Engineer: What surface does this binder cover?

Analyst: A patch of strands, adjoining loops and a short stretch of helix on a GIY-YIG domain-containing protein from Desulfovibrionaceae. All structures and outcomes here are model predictions, so experiments might show different effects on binding.

Engineer: The target sequence, possibly one domain of the protein, is: MFKQKNWPFTGKSGTEYTLGIFAKTRPIPEYGGVYILAYTHPRGHRAGFKVNVLYIGKTRNFRKELENPPQADRLWEGNWNCIYLLRIDEPERRKEVLADLVAGNEISCQ

The starting 68-residue minibinder is: DHMSKKEILDFMDKNYGPFLQSFKAFLKIVAREDFKDEDATKDDLSNKTFEEYFKIFLEFVQDLEALN

Predicted structure:
């Protein structure tokens, strides 16, 4: 069962970031930070879930950003179903965290 | 009266198309992982395995929609 409210992602630095989980169809907060767009699914007969990262970005407003997400055609092709958010109010910190996560993760749409 | 086959298929395409697309992608991924055959497809699955995967995926979709 998928009951998690948060999911960990590791940057190239080894830093573990805990992002909140949002379904694509749910209200998105208006604050800013770093986001990950993914195709998330169970692992069949194995325990747990797999997160196939499609895109990682930053914004000062998640709701405004995700009304027209980057690379929408490729997100559709990748079966985008899940949003992961980390609130970060300071723009310089958003840039640092984004760079760390992009460097540390395989991303299908970038 | 009764819907034609065409009307039923059109209804499912309109209302379940994204679900079916996502399920097919899931099947392709998990069949490779569980059977370690990169050329394996959903067509190679037993009926029992297909039903198990469908139940697992459907439960996940319901859980995801229930978040927040």
């Amino acid at each position: 069962m998928f009951k998690q409210k948060n999911w960990p992602f590791t940057g190239k630095s080894g830093t573990e970031y805990t992002l909140g989980i949002f379904a694509k169809t749910r209200p998105i907060p208006e604050y800013g930070g770093v986001y990950i767009l993914a195709y998330t699914h169970p692992r069949g007969h194995r325990a747990g879930f797999k997160v196939n990262v499609l895109y990682i970005g930053k914004t000062r407003n998640f709701r405004k950003e995700l009304e027209n997400p980057p690379q929408a055609d490729r997100l559709w092709e990748g079966n985008w179903n899940c949003i992961y958010l980390l609130r970060i109010d300071e723009p310089e910190r958003r840039k640092e965290v984004l760079a760390d996560l992009v460097a540390g993760n395989e991303i299908s749409c970038q | 009266d009764h819907m034609s086959k065409k009307e039923i298929l059109d209804f499912m395409d309109k209302n379940y198309g994204p679900f079916l697309q996502s399920f097919k992608a899931f099947l392709k991924i998990v069949a490779r992982e569980d059977f370690k055959d990169e050329d394996a497809t959903k067509d190679d699955l037993s009926n029992k395995t297909f039903e198990e995967y469908f139940k697992i995926f459907l439960e996940f979709v319901q859980d995801l929609e229930a978040l927040n």

Each swap is made on the best design so far, the incumbent. How does p.Asn68Tyr fare, at the binder's tail?

Analyst: It is inferior by the score, so the starting design stays. Asn68 hydrogen-bonds to the backbone of target Ile21 and, through its own backbone, to target Arg26. Tyrosine merely rests against Arg26, and binder Glu33 and Asp34 also lose polar contacts. Those losses probably outweigh the new packing.

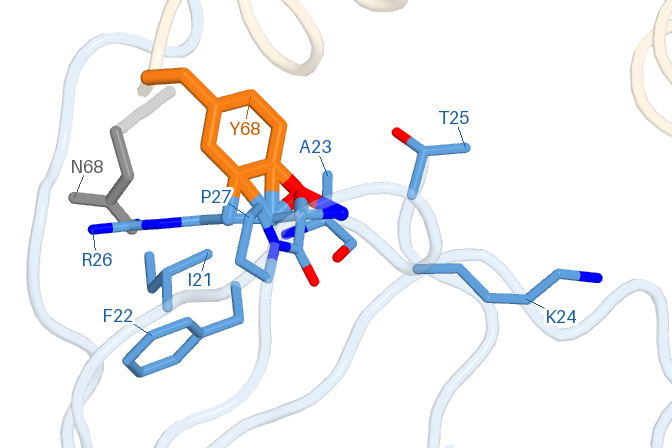
The p.Asn68Tyr swap, with the old side chain gray, the new one orange and target residues, including Ile21 and Arg26, blue. These views use one predicted model apiece and draw its polar contacts as dashes; the discussion ignores those that don't recur across predictions.

Engineer: What about p.Glu59Arg, in helix 3?

Analyst: The score is essentially unchanged, and the swap is not kept. Either side chain lies against target Met1, which suggests that charge matters little here. Elsewhere, binder Asp34 gains packing with target His45, while binder Leu67 leaves target Phe2.

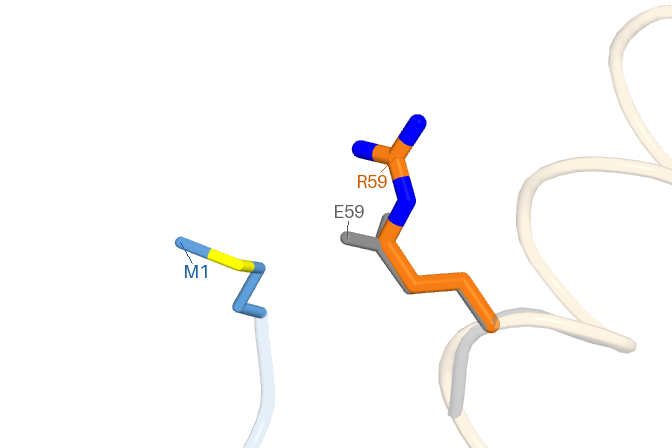
The p.Glu59Arg swap beside target Met1.

Engineer: And p.Phe19Tyr, in helix 2?

Analyst: The calculation favors it, and this design becomes the incumbent. Phe19 has no lasting contact with the target, whereas tyrosine hydrogen-bonds to target Thr25 and packs against Thr25 and Asn81. Binder Pro18, Ser22 and Phe57 gain packing too, though Val30 and Glu33 lose contacts. The added hydroxyl plausibly anchors a ring that was contributing little to the interface.

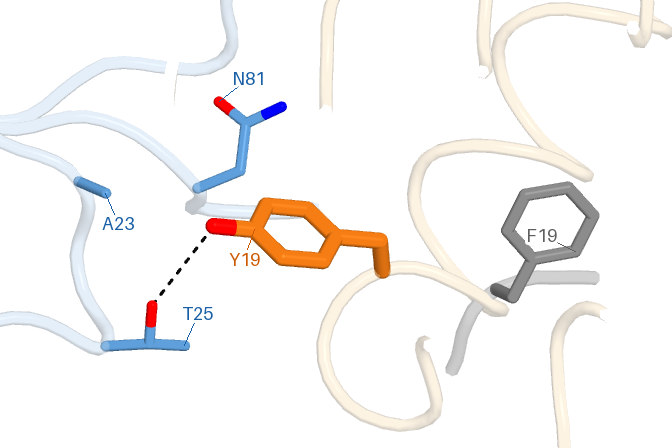
The p.Phe19Tyr swap with target Ala23, Thr25 and Asn81.

Engineer: What does p.Phe60Ile do in helix 3?

Analyst: That design is far inferior by the score. Phe60 nestles among target Phe2, Thr40, Pro42 and Phe49. With isoleucine, the binder cannot be placed reliably, so there are no new contacts to read. My inference is that a smaller, branched side chain cannot replace the broad ring, despite being hydrophobic.

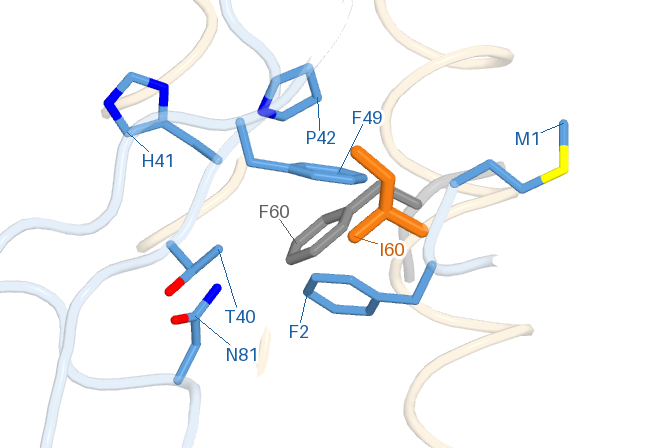
The p.Phe60Ile swap among target Phe2, Thr40, Pro42 and Phe49.

Engineer: How about p.Ala66Glu, further along that helix?

Analyst: It comes out about level by the score, and alanine stays. Neither residue makes sustained contact with the target, so the added charge presumably has nothing there to act on.

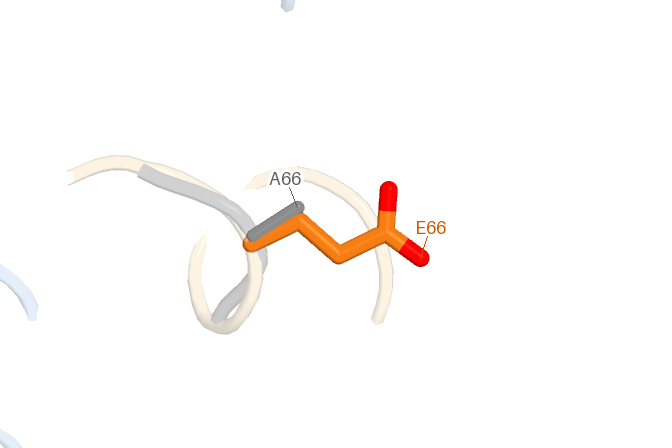
The p.Ala66Glu swap, with no target residue near enough to draw.

Engineer: What happens with p.Ile56Ser, also in helix 3?

Analyst: The calculation has no real preference, so the incumbent stands. Ile56 leans on target Pro42, which the small, polar serine only grazes. Binder Phe26 also loses target Gly44, and binder Glu65 loses its bonds to target Arg26. These contacts appear dispensable.

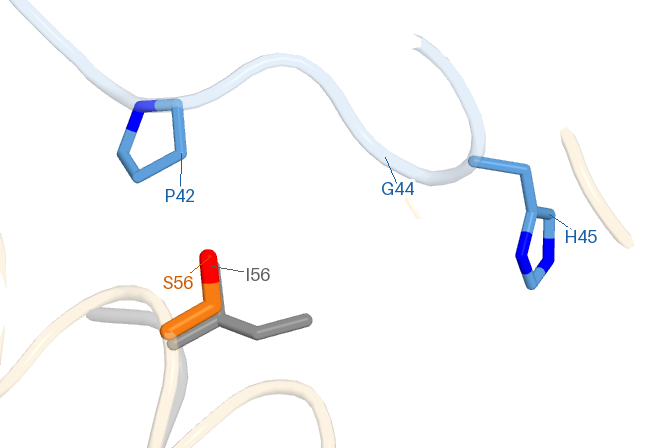
The p.Ile56Ser swap near target Pro42, Gly44 and His45.

Engineer: And p.Ser22Met, in helix 2?

Analyst: It is disfavored by the calculation. Methionine keeps serine's backbone hydrogen bond and packing with target Tyr39, and extends to target Asn79 and Asn81. However, binder Pro18 and Tyr19 both lose hold of target Thr25. The extra bulk may shift the helix, so that local gains cost more useful contacts nearby.

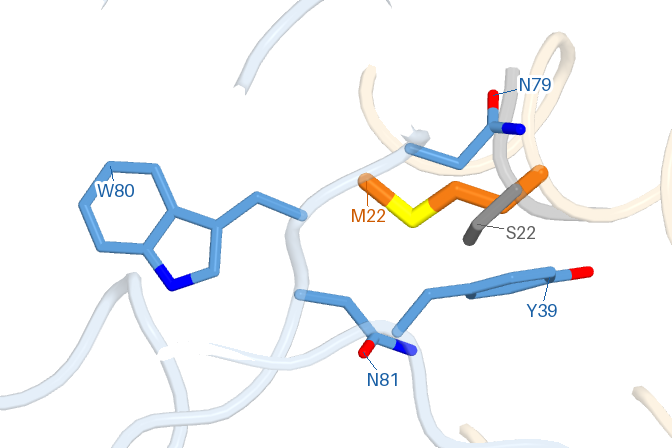
The p.Ser22Met swap with target Tyr39, Asn79 and Asn81.

Engineer: Where does p.Phe60Thr land?

Analyst: Far below the incumbent by the score. No trustworthy bound arrangement emerges to compare with the ring's packing against target Phe2, Thr40, Pro42 and Phe49. Since polar threonine and nonpolar isoleucine both fare so poorly, the likely need is for phenylalanine's size and flat shape. Both replacements also branch at the beta carbon, which tends to suit helices less well.

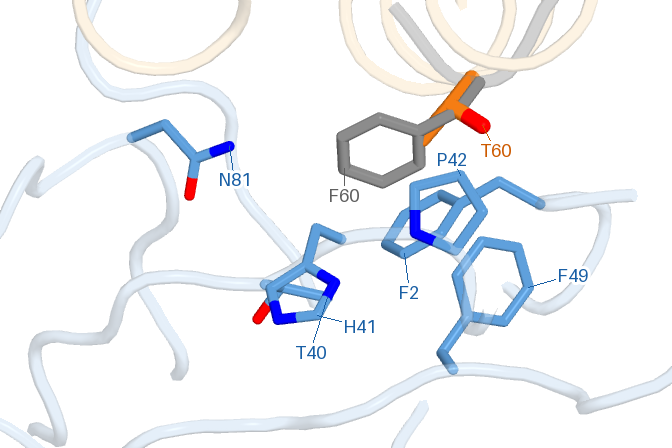
The p.Phe60Thr swap among target Phe2, Thr40, Pro42 and Phe49.

Engineer: What of p.Ile56Val?

Analyst: It is neither favored nor disfavored, and isoleucine remains. Valine, one carbon shorter, still reaches target Pro42, although binder Phe26, Tyr53 and Glu65 shed contacts. Together with the serine result, this suggests that position 56 tolerates smaller side chains.

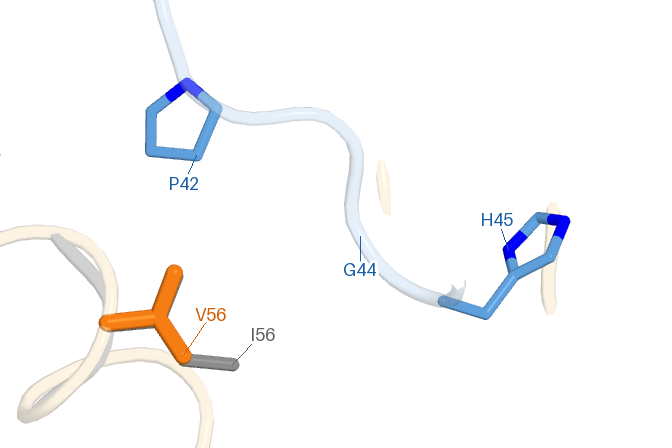
The p.Ile56Val swap near target Pro42, Gly44 and His45.

Engineer: How does p.Phe57Tyr do, in helix 3?

Analyst: This design is superior by the score and takes over as incumbent, with Tyr19 retained. The ring still sits against target Pro42, and now there is a hydrogen bond to target Asn81. Binder Glu65 gives up its backbone bond to target Arg26. The benefit seems to come from adding a polar partner while preserving the ring's packing.

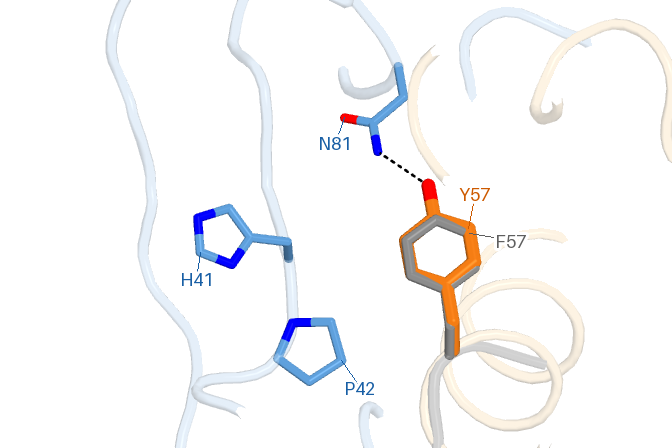
The p.Phe57Tyr swap with target His41, Pro42 and Asn81.

Engineer: What does p.Asn68Tyr do on this incumbent?

Analyst: The calculation disfavors it here too. Asn68 now packs against target Phe22 and bonds through its backbone to target Arg26. Tyrosine keeps both and adds a hydrogen bond to the backbone of target Ile21, so the local contacts don't explain the result. The cost may lie elsewhere, as binder Asp63 loses a salt bridge with target Lys3. In both designs, tyrosine comes with a lost salt bridge away from the swap.

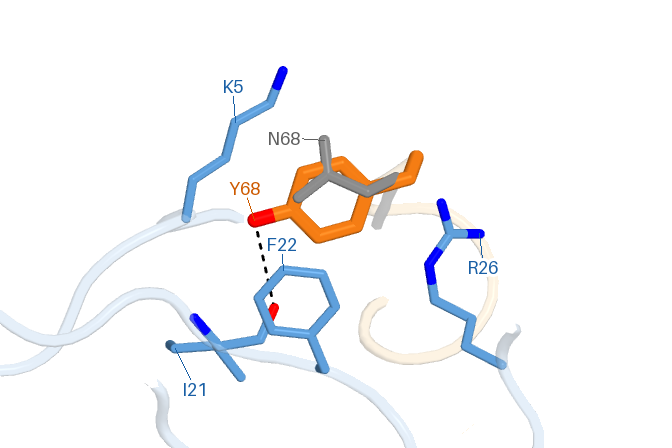
The p.Asn68Tyr swap beside target Lys5, Ile21, Phe22 and Arg26.

Engineer: And p.Glu65Leu, late in helix 3?

Analyst: It is favored by the calculation and joins Tyr19 and Tyr57 in the new incumbent. Glutamate's hydrogen bond to target Thr25 gives way to leucine packing against target Arg26, while binder Tyr53 gains a hydrogen bond to target His45. Arginine has a hydrocarbon stem beneath its charged tip, which may suit leucine. Leucine is also a good helix former.

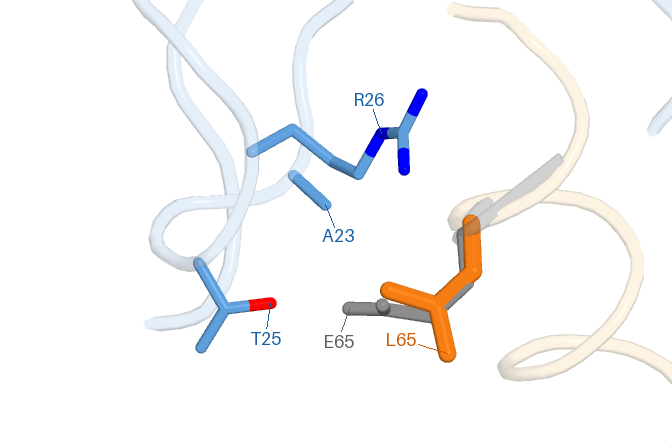
The p.Glu65Leu swap with target Ala23, Thr25 and Arg26.

Engineer: What comes of p.Ser22Glu?

Analyst: The calculation strongly disfavors it. Glutamate retains serine's contacts with target Tyr39 and Asn81, reaches target Asn79 and forms a salt bridge with target Lys24. But binder Tyr57 loses its hydrogen bond to Asn81. As with methionine, a longer side chain seems to disrupt a nearby tyrosine's bond, and partly burying a charge may add to the penalty.

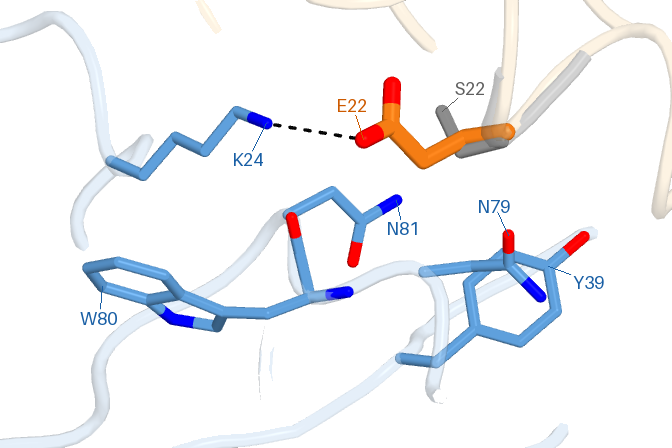
The p.Ser22Glu swap with target Lys24, Tyr39, Asn79 and Asn81.

Engineer: How about p.Tyr57Glu?

Analyst: By the score, it is far inferior. Tyr57 packs against target Pro42 and bonds to target Asn81, whereas the glutamate design has no dependable predicted placement. Glutamate can accept hydrogen bonds, but it lacks the aromatic face that phenylalanine and tyrosine both offer to proline, and that is probably what is missed.

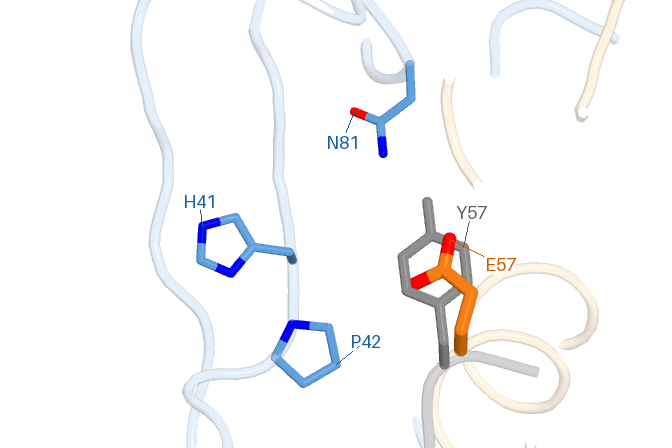
The p.Tyr57Glu swap near target His41, Pro42 and Asn81.

Engineer: What about p.Pro18Gln, in helix 2?

Analyst: That design is inferior by the score, so proline stays. Both residues lie against target Thr25, leaving no obvious local explanation. Binder Ile56 gains packing with target His45, but hydrogen bonds vanish between binder Tyr53 and His45, and between binder Asn68 and target Ile21. Proline's rigidity may help set how the binder sits.

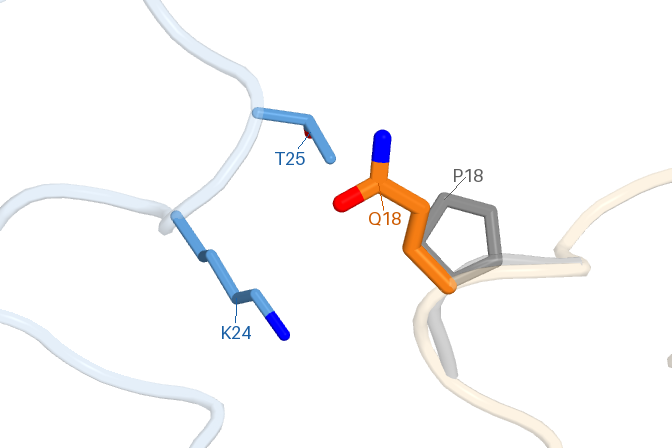
The p.Pro18Gln swap beside target Lys24 and Thr25.

Engineer: And p.Leu64His, in helix 3?

Analyst: It is heavily disfavored by the calculation. Leu64 fits against target Phe2, Ala23 and Cys82. Histidine instead meets target Trp7, Ile21 and Phe49 and hydrogen-bonds to target Tyr84. Meanwhile, binder Phe60 loses target Phe2, and binder Tyr53 loses target His45. A polar ring in this largely nonpolar patch appears to unsettle the helix's wider fit.

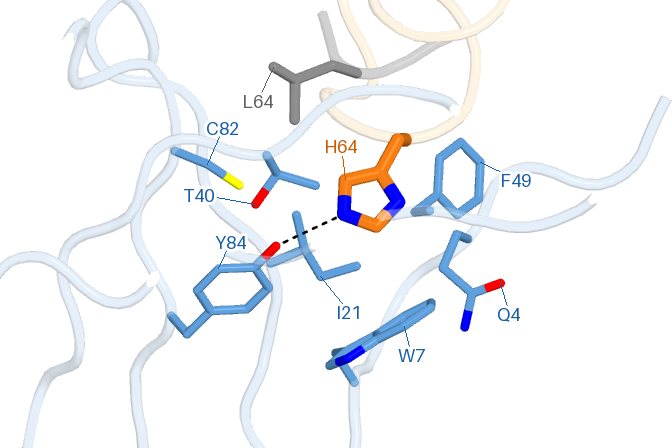
The p.Leu64His swap among target Trp7, Ile21, Phe49, Cys82 and Tyr84.

Engineer: How does p.Asp34Glu fare, in helix 2?

Analyst: It proves inferior by the score and is dropped. Asp34 hydrogen-bonds to target His45, which glutamate hardly brushes. The charge is the same, so the extra methylene probably spoils the bond's geometry.

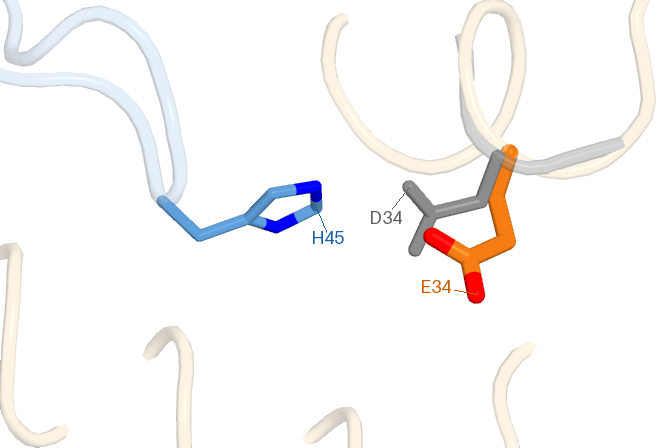
The p.Asp34Glu swap beside target His45.

Engineer: Which design is best overall?

Analyst: The one carrying p.Phe19Tyr, p.Phe57Tyr and p.Glu65Leu. It is far superior to the start by the score, and its interface is predicted with confidence. Its sequence is: DHMSKKEILDFMDKNYGPYLQSFKAFLKIVAREDFKDEDATKDDLSNKTFEEYFKIYLEFVQDLLALN

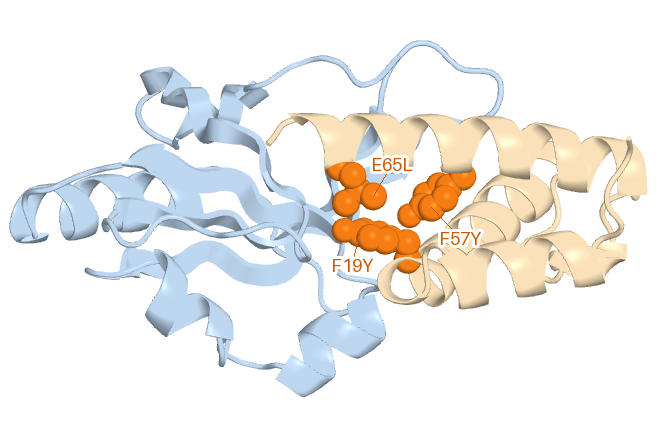
The whole final complex, with the target pale blue, the binder pale orange and the side chains changed from the start as orange spheres.

Engineer: So what does this target want from a binder?

Analyst: The predictions favor a nonpolar center on helix 3. That means a broad ring at binder position 60, against target Phe2, Thr40, Pro42 and Phe49, and leucine at 64, against target Phe2, Ala23 and Cys82. Leucine is also preferred to glutamate at 65, beside target Arg26.

Around that center, they favor tyrosines that both pack and hydrogen-bond: binder Tyr19 at target Thr25, and binder Tyr57 at target Pro42 and Asn81. They also favor keeping the binder's small Ser22, rigid Pro18, short Asp34 and polar Asn68. Binder positions 56, 59 and 66 tolerate the swaps tried.

On these predictions, avoid removing the rings at 57 and 60, putting histidine at 64 or tyrosine at 68, and lengthening the side chains at 22 or 34. A new contact, even a salt bridge, is worth judging by what the rest of the interface gives up for it.